Client: The target is the ribonuclease P protein component from Bacillota: MNKDQTLRNNKEFRYVYDKGKSFANKYIVMFFIKNELGFNRVGFSTTKKLGNSVVRNKFKRRMKESYRLNKDKFKQGYDIVFLSRPSAKDIDYKSIESAILHLGKISKLLIKG

The starting antibody Fv is: VH: QVQLQESGPGLVKPSETLSLTCTVSGFFISFSSWHWVRQAPGKGLEWLGVIRPDGYTIYNTPFTSRLTISVDTSKNQFSLKLSSVTAADTAVYYCARFNTNEPVHWGQGTLVTVSS VL: EIVLTQSPDFQSVTPKEKVTITCRASQSVKKDLHWYQQKPDQSPKLLIKHASTLVSGIPSRFSGSGSGTDFTLTINSLEAEDAATYYCQQDDSLLYTFGQGTKLEIK

Here is the predicted structure of the unmutated complex.
Amino acid sequence: MNKDQTLRNNKEFRYVYDKGKSFANKYIVMFFIKNELGFNRVGFSTTKKLGNSVVRNKFKRRMKESYRLNKDKFKQGYDIVFLSRPSAKDIDYKSIESAILHLGKISKLLIKG
Amino acid sequence: QVQLQESGPGLVKPSETLSLTCTVSGFFISFSSWHWVRQAPGKGLEWLGVIRPDGYTIYNTPFTSRLTISVDTSKNQFSLKLSSVTAADTAVYYCARFNTNEPVHWGQGTLVTVSS
Amino acid sequence: EIVLTQSPDFQSVTPKEKVTITCRASQSVKKDLHWYQQKPDQSPKLLIKHASTLVSGIPSRFSGSGSGTDFTLTINSLEAEDAATYYCQQDDSLLYTFGQGTKLEIK
Repeated sequence: MNKDQTLRNNKEFRYVYDKGKSFANKYIVMFFIKNELGFNRVGFSTTKKLGNSVVRNKFKRRMKESYRLNKDKFKQGYDIVFLSRPSAKDIDYKSIESAILHLGKISKLLIKG
Repeated sequence: QVQLQESGPGLVKPSETLSLTCTVSGFFISFSSWHWVRQAPGKGLEWLGVIRPDGYTIYNTPFTSRLTISVDTSKNQFSLKLSSVTAADTAVYYCARFNTNEPVHWGQGTLVTVSS
Repeated sequence: EIVLTQSPDFQSVTPKEKVTITCRASQSVKKDLHWYQQKPDQSPKLLIKHASTLVSGIPSRFSGSGSGTDFTLTINSLEAEDAATYYCQQDDSLLYTFGQGTKLEIK
């Protein structure tokens, strides 16, 4: 994803956390709010309870890659934050991808419902 | 159905730490940001700070050295600690959820008096 | 820090009159300006969100307008239960701020 499609600073994350809707599964919480841009901006965060910085950065990269590979399945025009939960500590990439797609489904952000 | 209720001592001695807890019902605390606001008697509303769902905190500038906001997910509570209090910290303290896409929720408020 | 300055600080008004309260921000807050009502011994109550959007359940006599730095709350035909203190609040900044408040009393 290019730089314009990512949430980057505390103000952008705070806005989504404070004004967005939330949905969760066992592993990931998703926050989202409609924007006026016509495309999605996506941020990735981890709870400190997930692990050390190596564990957290690896998890963030896997969430980002999962979204990047599946972004065409998502409706456009939203600011979105994916936040790991502590229970996600040791799950594999396929489980991360399944969790992100599940959140898209239950939040009705997937194009085909 | 979301409800917030503040609890804690109503009287705190100068130089000590003011400690309050907000109990959240009808909503999982990990799925939102949570705020503290105070109001000195006869004065206006003053925003103190927020804790984000990822555990990061943001404090209003005058309070950065004295204020701690924390979360206890097992009790579905978040807390405020304000150190080195003076009479100027006497106020009604509110916990709040500021989500303008959904109803905004405030606790009922609790008066804390700083006095010897 | 974004400072919100309300005018007037206090107003004594007659029922059924139109009341206008202003809020001026020290820098642009776009439309991220909200209006609260607070009655004695009660928590604040959101009236208007995003400068002009009336919150569900709030009487239609309340309206809001403005963007950027200059905002107005209007009560088109004041009723006795509208006696309260009114605050503007911005959340465009990382640090939220409130105006100093405007107290309305009934003559």

Consultant: All the structures and outcomes discussed here are computed predictions, and none comes from an experiment.

Client: Numbering sequentially along the heavy chain (HC) and light chain (LC), the first trial is HC P53Y. How does it fare?

Consultant: It comes out far behind in the prediction. HC Pro53, in CDR-H2, rests against target Tyr17 and Phe31. With tyrosine, the antibody has no reliably predicted placement, so its contacts are unknown. Plausibly, a compact, rigid proline fits this aromatic patch where a large ring cannot. The start remains the working design.

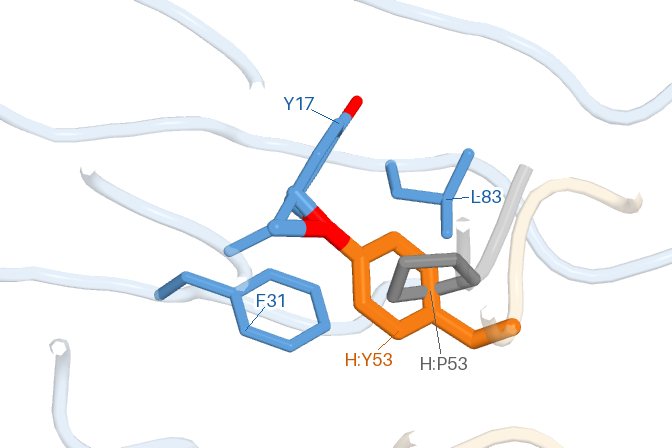
HC P53Y near target Tyr17, Phe31 and Leu83, with the old side chain gray, the new one orange and target residues blue. Only one of the repeated predictions is pictured each time, with dashes for its possible hydrogen bonds; the text goes by what most predictions agree on, which may be fewer bonds.

Client: What about its neighbor, HC D54S?

Consultant: This also lands far behind, so aspartate stays. HC Asp54 lies against target Tyr17 and hydrogen bonds to Tyr17 and Ser45. Serine is shorter and uncharged, and may fail to reach those partners, but the modelled complex is too uncertain to show what it does.

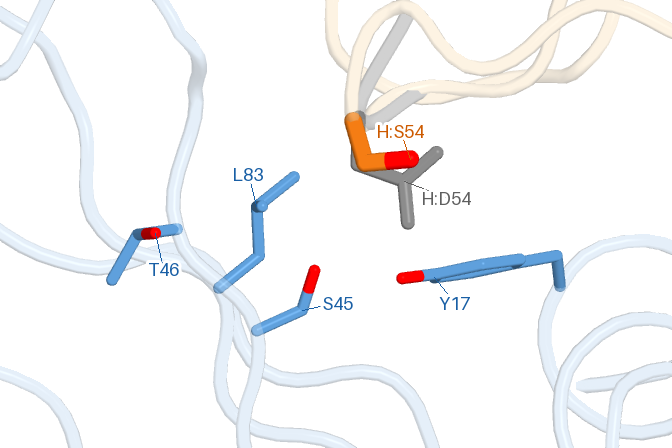
HC D54S with target Tyr17, Ser45, Thr46 and Leu83.

Client: And HC F31M, in CDR-H1?

Consultant: Methionine comes out ahead in the prediction and enters the working design. HC Phe31 sits against target Ala24, Val29 and Arg85. HC Met31 lies along the target strand at Ser22, Phe23 and Ala24, and its backbone hydrogen bonds to Ser22. My inference is that a flexible side chain lets the loop settle against the strand more easily than a rigid ring does.

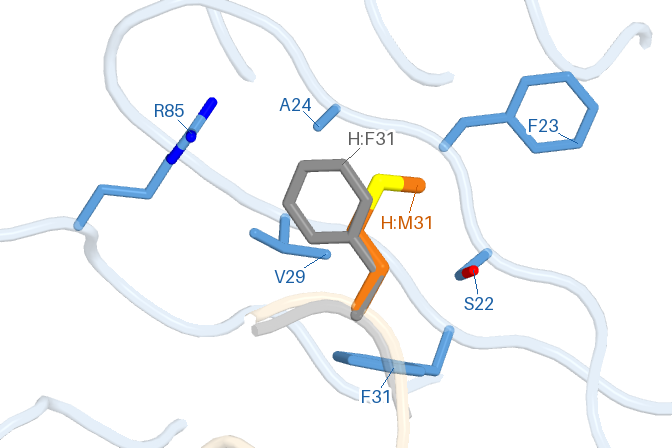
HC F31M with target Ser22, Phe23, Ala24, Val29, Phe31 and Arg85.

Client: What does LC S93F do in CDR-L3?

Consultant: It comes out about level and is not kept. LC Ser93 only grazes target Arg14, while LC Phe93 hydrogen bonds to it through the antibody backbone. That bond needs no aromatic ring, and the added bulk appears to find little use.

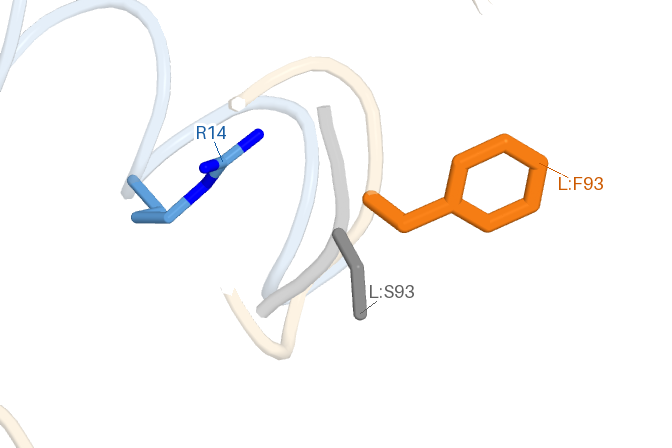
LC S93F beside target Arg14.

Client: How does HC I58D compare?

Consultant: The prediction puts it far ahead, and it joins the working design. HC Ile58, in CDR-H2, has no consistent contact with the target, whereas HC Asp58 forms a salt bridge with Arg14 on a target helix. Giving that positive side chain a negative partner probably drives the gain.

The surroundings shift too. HC Ser33 gains a hydrogen bond to the backbone of target Tyr17 and presses against Asp18. HC Arg52 loses its hydrogen bond to target Asn10 and sits near the like charge of Arg14, a repulsion the new aspartate may soften. HC Asp54 gives up its contacts with target Ser45 and Leu83.

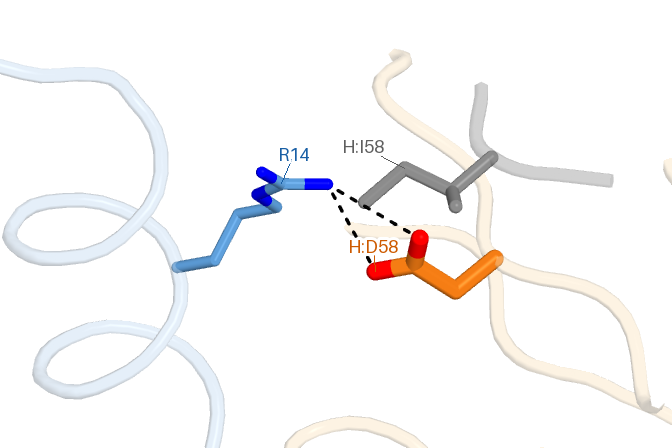
HC I58D beside target Arg14.

Client: Back in CDR-H1, what happens with HC S32F?

Consultant: The result is essentially a tie, so serine stays. HC Ser32 brushes target Phe31, and the phenylalanine only brushes target Ser22 and Phe31. Even with an aromatic neighbor available, the larger side chain makes no substantial contact.

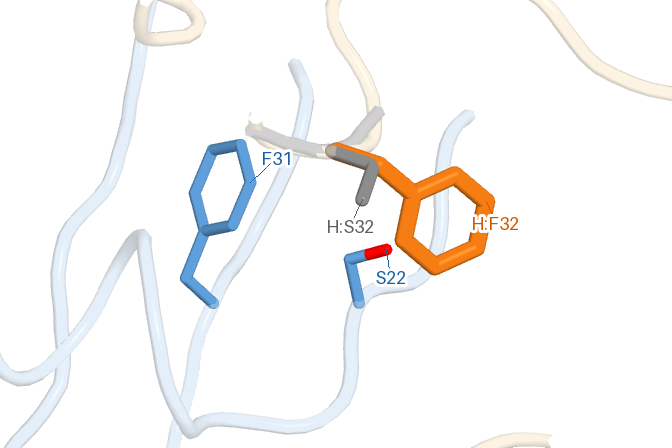
HC S32F with target Ser22 and Phe31.

Client: What about two mutations together, HC S33Y + Y56Q?

Consultant: The pair falls far behind in the prediction and is dropped. HC Ser33 hydrogen bonds to target Asp18 and the backbone of Tyr17. Tyrosine there leans on target Arg14, Tyr17 and Asp18 but makes neither bond. HC Tyr56 lies against target Asn10 and Arg14, while glutamine finds no lasting partner. HC Arg52 also loses its salt bridge to target Asp18, which gains a hydrogen bond from LC Tyr96 but now lies near the negative LC Asp91. Crowding around that target aspartate is plausible, though neither mutation can be blamed alone.

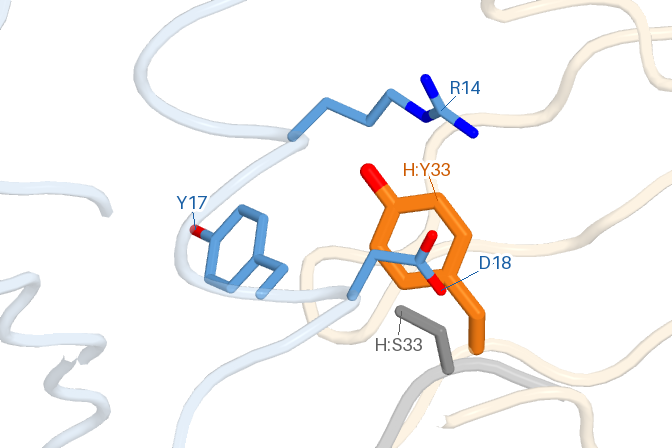
HC S33Y with target Arg14, Tyr17 and Asp18.

Client: How does CDR-H3 respond to HC N99Q?

Consultant: That trial comes out behind, so asparagine remains. HC Asn99 rests on target Lys19 and hydrogen bonds to the backbone of Gly20. Glutamine merely skims target Tyr17 through Gly20, and HC Asn101 loses its bond to the backbone of target Lys19. The amide group is the same, so the extra length may disturb the fit in this particular design.

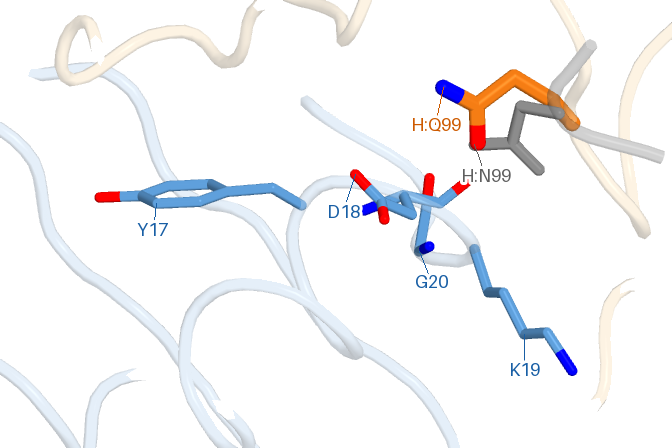
HC N99Q with target Tyr17, Asp18, Lys19 and Gly20.

Client: And LC L94G?

Consultant: It runs about even with the working design and is not adopted. LC Leu94 lies against target Lys11 and Arg14, while glycine has only a faint contact with Asp18. LC Tyr96 gains a hydrogen bond to target Asp18, while HC Ser33 loses one to target Tyr17 and LC Asp91 loses one to target Lys19. The leucine's packing seems dispensable.

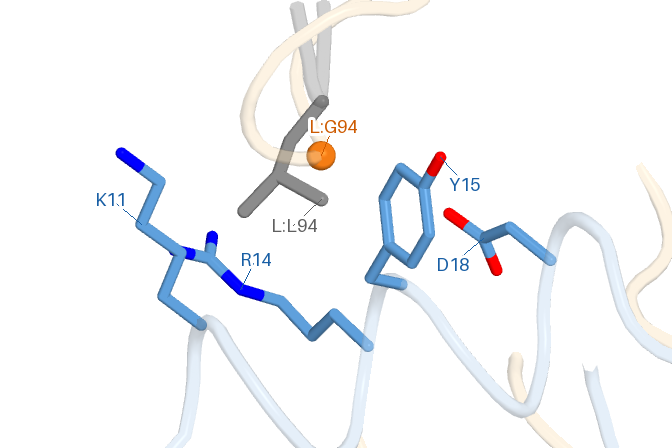
LC L94G with target Lys11, Arg14, Tyr15 and Asp18.

Client: What comes of HC S30D + LC L94S?

Consultant: Together they come out ahead in the prediction, and both are carried forward. HC Ser30 only skirts target Val29, Phe31, Leu83 and Arg85, whereas HC Asp30 forms a salt bridge with that arginine. LC Ser94 gives up the leucine's packing and just grazes target Arg14. The new charge pair is the likelier explanation, but no trial separates the two mutations.

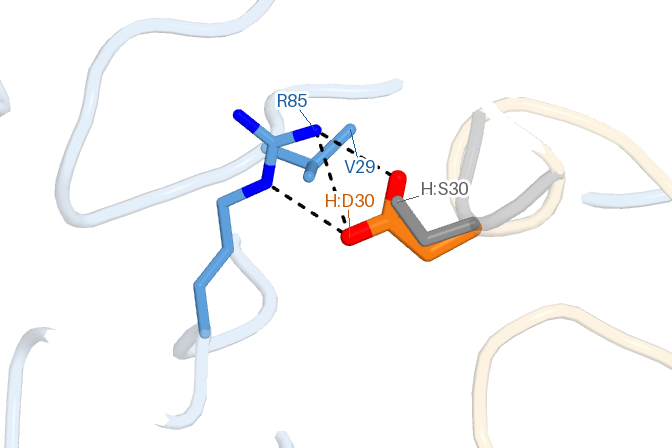
HC S30D with target Val29 and Arg85.

Client: Where does HC S33G + R52Y land?

Consultant: Behind the working design, so neither is kept. Glycine loses the hydrogen bond and packing between HC Ser33 and target Asp18. HC Tyr52 still lies against target Arg14 and Tyr17 and removes the like-charge pairing, but it offers Asp18 a hydrogen bond in place of arginine's salt bridge. HC Asn99 and LC Tyr96 add hydrogen bonds to the same target residue, apparently without making up for the combined losses.

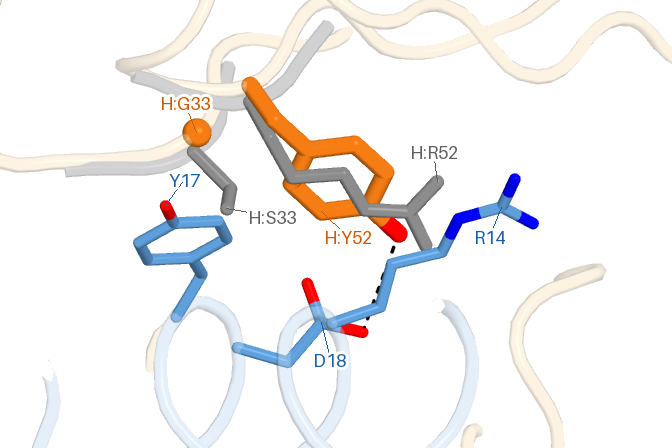
HC S33G + R52Y with target Arg14, Tyr17 and Asp18.

Client: What does the prediction say about HC M31Y?

Consultant: Tyrosine comes out behind, and methionine stays. The backbone hydrogen bond to target Ser22 survives, but where HC Met31 covers target Ser22, Phe23, Ala24 and Val29, tyrosine fits closely only against Ala24. Elsewhere, HC Tyr56 gains a hydrogen bond to target Arg14. Taken with the earlier phenylalanine, this suggests that aromatic rings suit this spot less well than methionine.

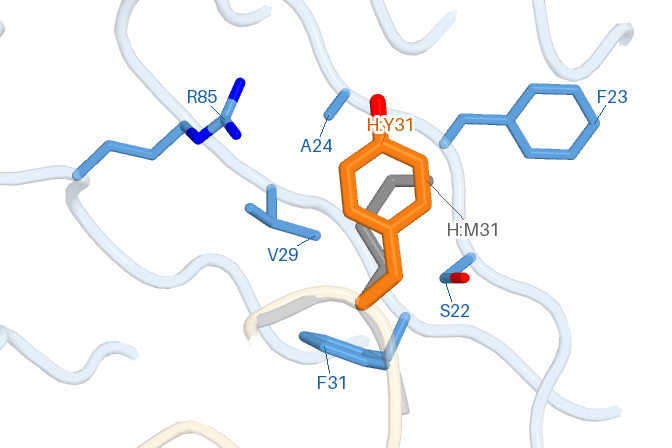
HC M31Y with target Ser22, Phe23, Ala24, Val29, Phe31 and Arg85.

Client: And HC N101L, in CDR-H3?

Consultant: The two designs are roughly level, so nothing changes. HC Asn101 hydrogen bonds to the backbone of target Lys19. Leucine's side chain cannot do that and settles against target Gly20 instead, seemingly an even exchange of a polar contact for a nonpolar one.

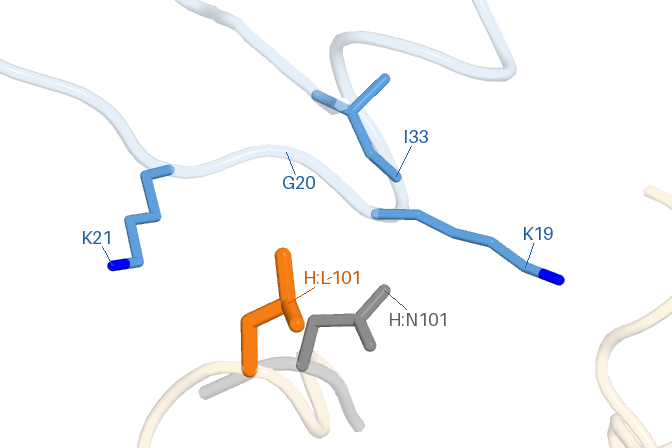
HC N101L with target Lys19, Gly20, Lys21 and Ile33.

Client: How about HC R52N + N99D?

Consultant: This combination ends up far behind in the prediction and is set aside. HC Asn52 still touches target Tyr17 but lacks arginine's salt bridge to Asp18 and its packing against Arg14. HC Asp99 loses the hydrogen bonds to the backbone of target Lys19 and Gly20, and hardly reaches Asp18. Several neighboring contacts rearrange as well. Removing a positive charge and adding a negative one near a target aspartate is probably unfavorable, although each mutation's share is unknown.

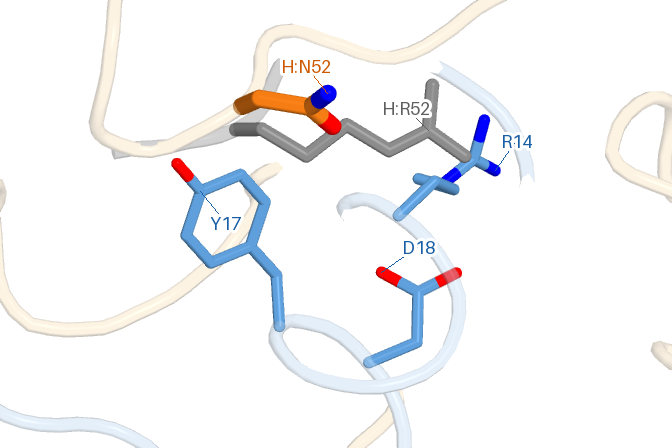
HC R52N with target Arg14, Tyr17 and Asp18.

Client: What is the outcome for LC Y96H?

Consultant: It is neither clearly ahead nor behind, and tyrosine is retained. In the working design, LC Tyr96 makes only glancing contact with target Asp18, and histidine makes none that persists. There seems to be little to lose here.

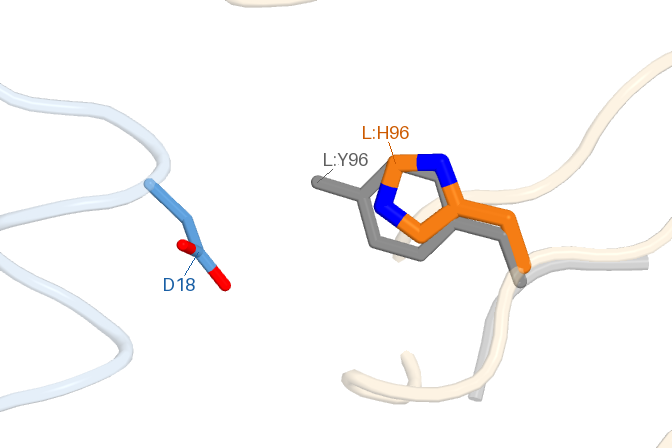
LC Y96H beside target Asp18.

Client: And HC P53L?

Consultant: Leucine falls behind in the prediction, so proline stays. HC Pro53 nestles against target Tyr17 and Phe31, while leucine loses both and only brushes Leu83. With tyrosine also trailing at this position, proline's shape and its restraint on the loop seem to matter more than hydrophobic bulk. A new hydrogen bond from HC Tyr56 to target Asn10 does not close the gap.

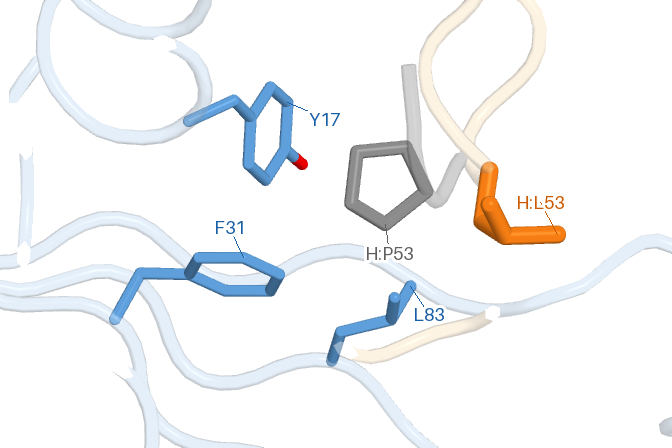
HC P53L with target Tyr17, Phe31 and Leu83.

Client: What happens with HC M31E + Y56G?

Consultant: The pair comes out about even and is not taken up. HC Glu31 keeps the backbone hydrogen bond to target Ser22 and the contact with Ala24, trading methionine's other packing for a salt bridge to Arg85. HC Gly56 loses tyrosine's contact with target Arg14, and HC Ser33 no longer presses on target Asp18. The salt bridge may offset these losses, or both mutations may simply matter little.

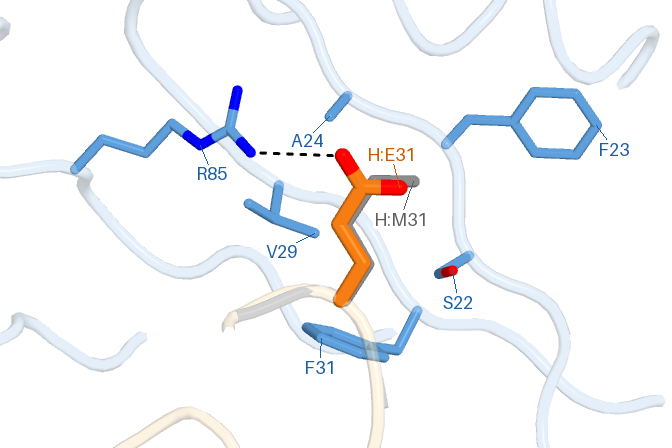
HC M31E with target Ser22, Phe23, Ala24, Val29, Phe31 and Arg85.

Client: How does HC F28H + N99Q fare?

Consultant: The prediction has it about level, leaving the working design unchanged. At HC position 28, phenylalanine and histidine both just graze target Arg85. HC Gln99 hydrogen bonds to the target backbone at Tyr17 and Gly20, where asparagine uses Lys19 and Gly20. Those bonds may explain why glutamine is tolerated here after falling behind alone. The contacts do not reveal whether the histidine or the intervening mutations make that possible.

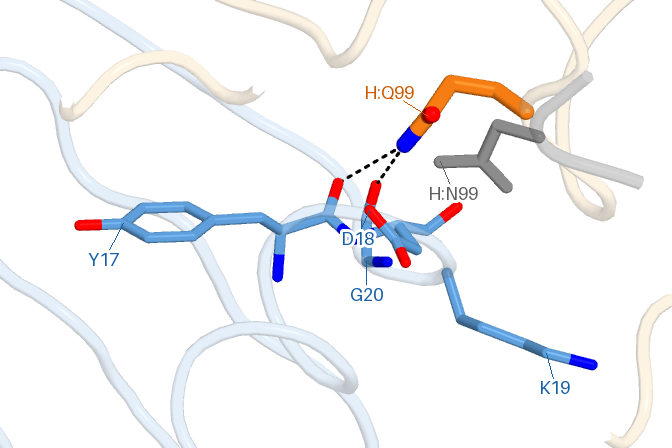
HC N99Q with target Tyr17, Asp18, Lys19 and Gly20.

Client: Which design is best overall?

Consultant: The one carrying HC S30D + F31M + I58D and LC L94S. It comes out far ahead of the start in the prediction, with a confidently modelled interface. Its sequence is: VH: QVQLQESGPGLVKPSETLSLTCTVSGFFIDMSSWHWVRQAPGKGLEWLGVIRPDGYTDYNTPFTSRLTISVDTSKNQFSLKLSSVTAADTAVYYCARFNTNEPVHWGQGTLVTVSS VL: EIVLTQSPDFQSVTPKEKVTITCRASQSVKKDLHWYQQKPDQSPKLLIKHASTLVSGIPSRFSGSGSGTDFTLTINSLEAEDAATYYCQQDDSSLYTFGQGTKLEIK

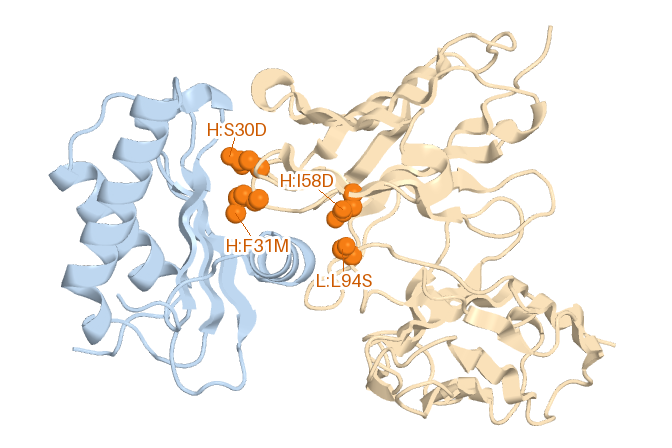
The whole final complex, with the target pale blue, the antibody pale orange and side chains that differ from the start as orange spheres.

Client: So what does this target want from a binder?

Consultant: The predictions favor opposite charges facing its charged side chains. The clearest case is HC Asp58 against target Arg14. HC Asp30 pairs with target Arg85 and HC Arg52 with target Asp18, though both positions change only in paired trials. LC Asp32 and Asp91 pair with target Lys19 in the model, but no trial tests them.

Around these charges, the predictions favor a close fit: flexible methionine at HC 31 along the target strand, proline at HC 53 against target Tyr17 and Phe31, and aspartate beside it at HC 54. They also favor small polar side chains, with HC Ser33 bonding to target Asp18 and HC Asn99 to the target backbone at Lys19 and Gly20.

They disfavor aromatic rings at HC 31, larger replacements for HC Pro53, serine at HC 54, and combinations that strip target Asp18 of its serine and arginine partners. The single mutations tried at HC 32 and 101 and at LC 93, 94 and 96 make little difference to predicted binding.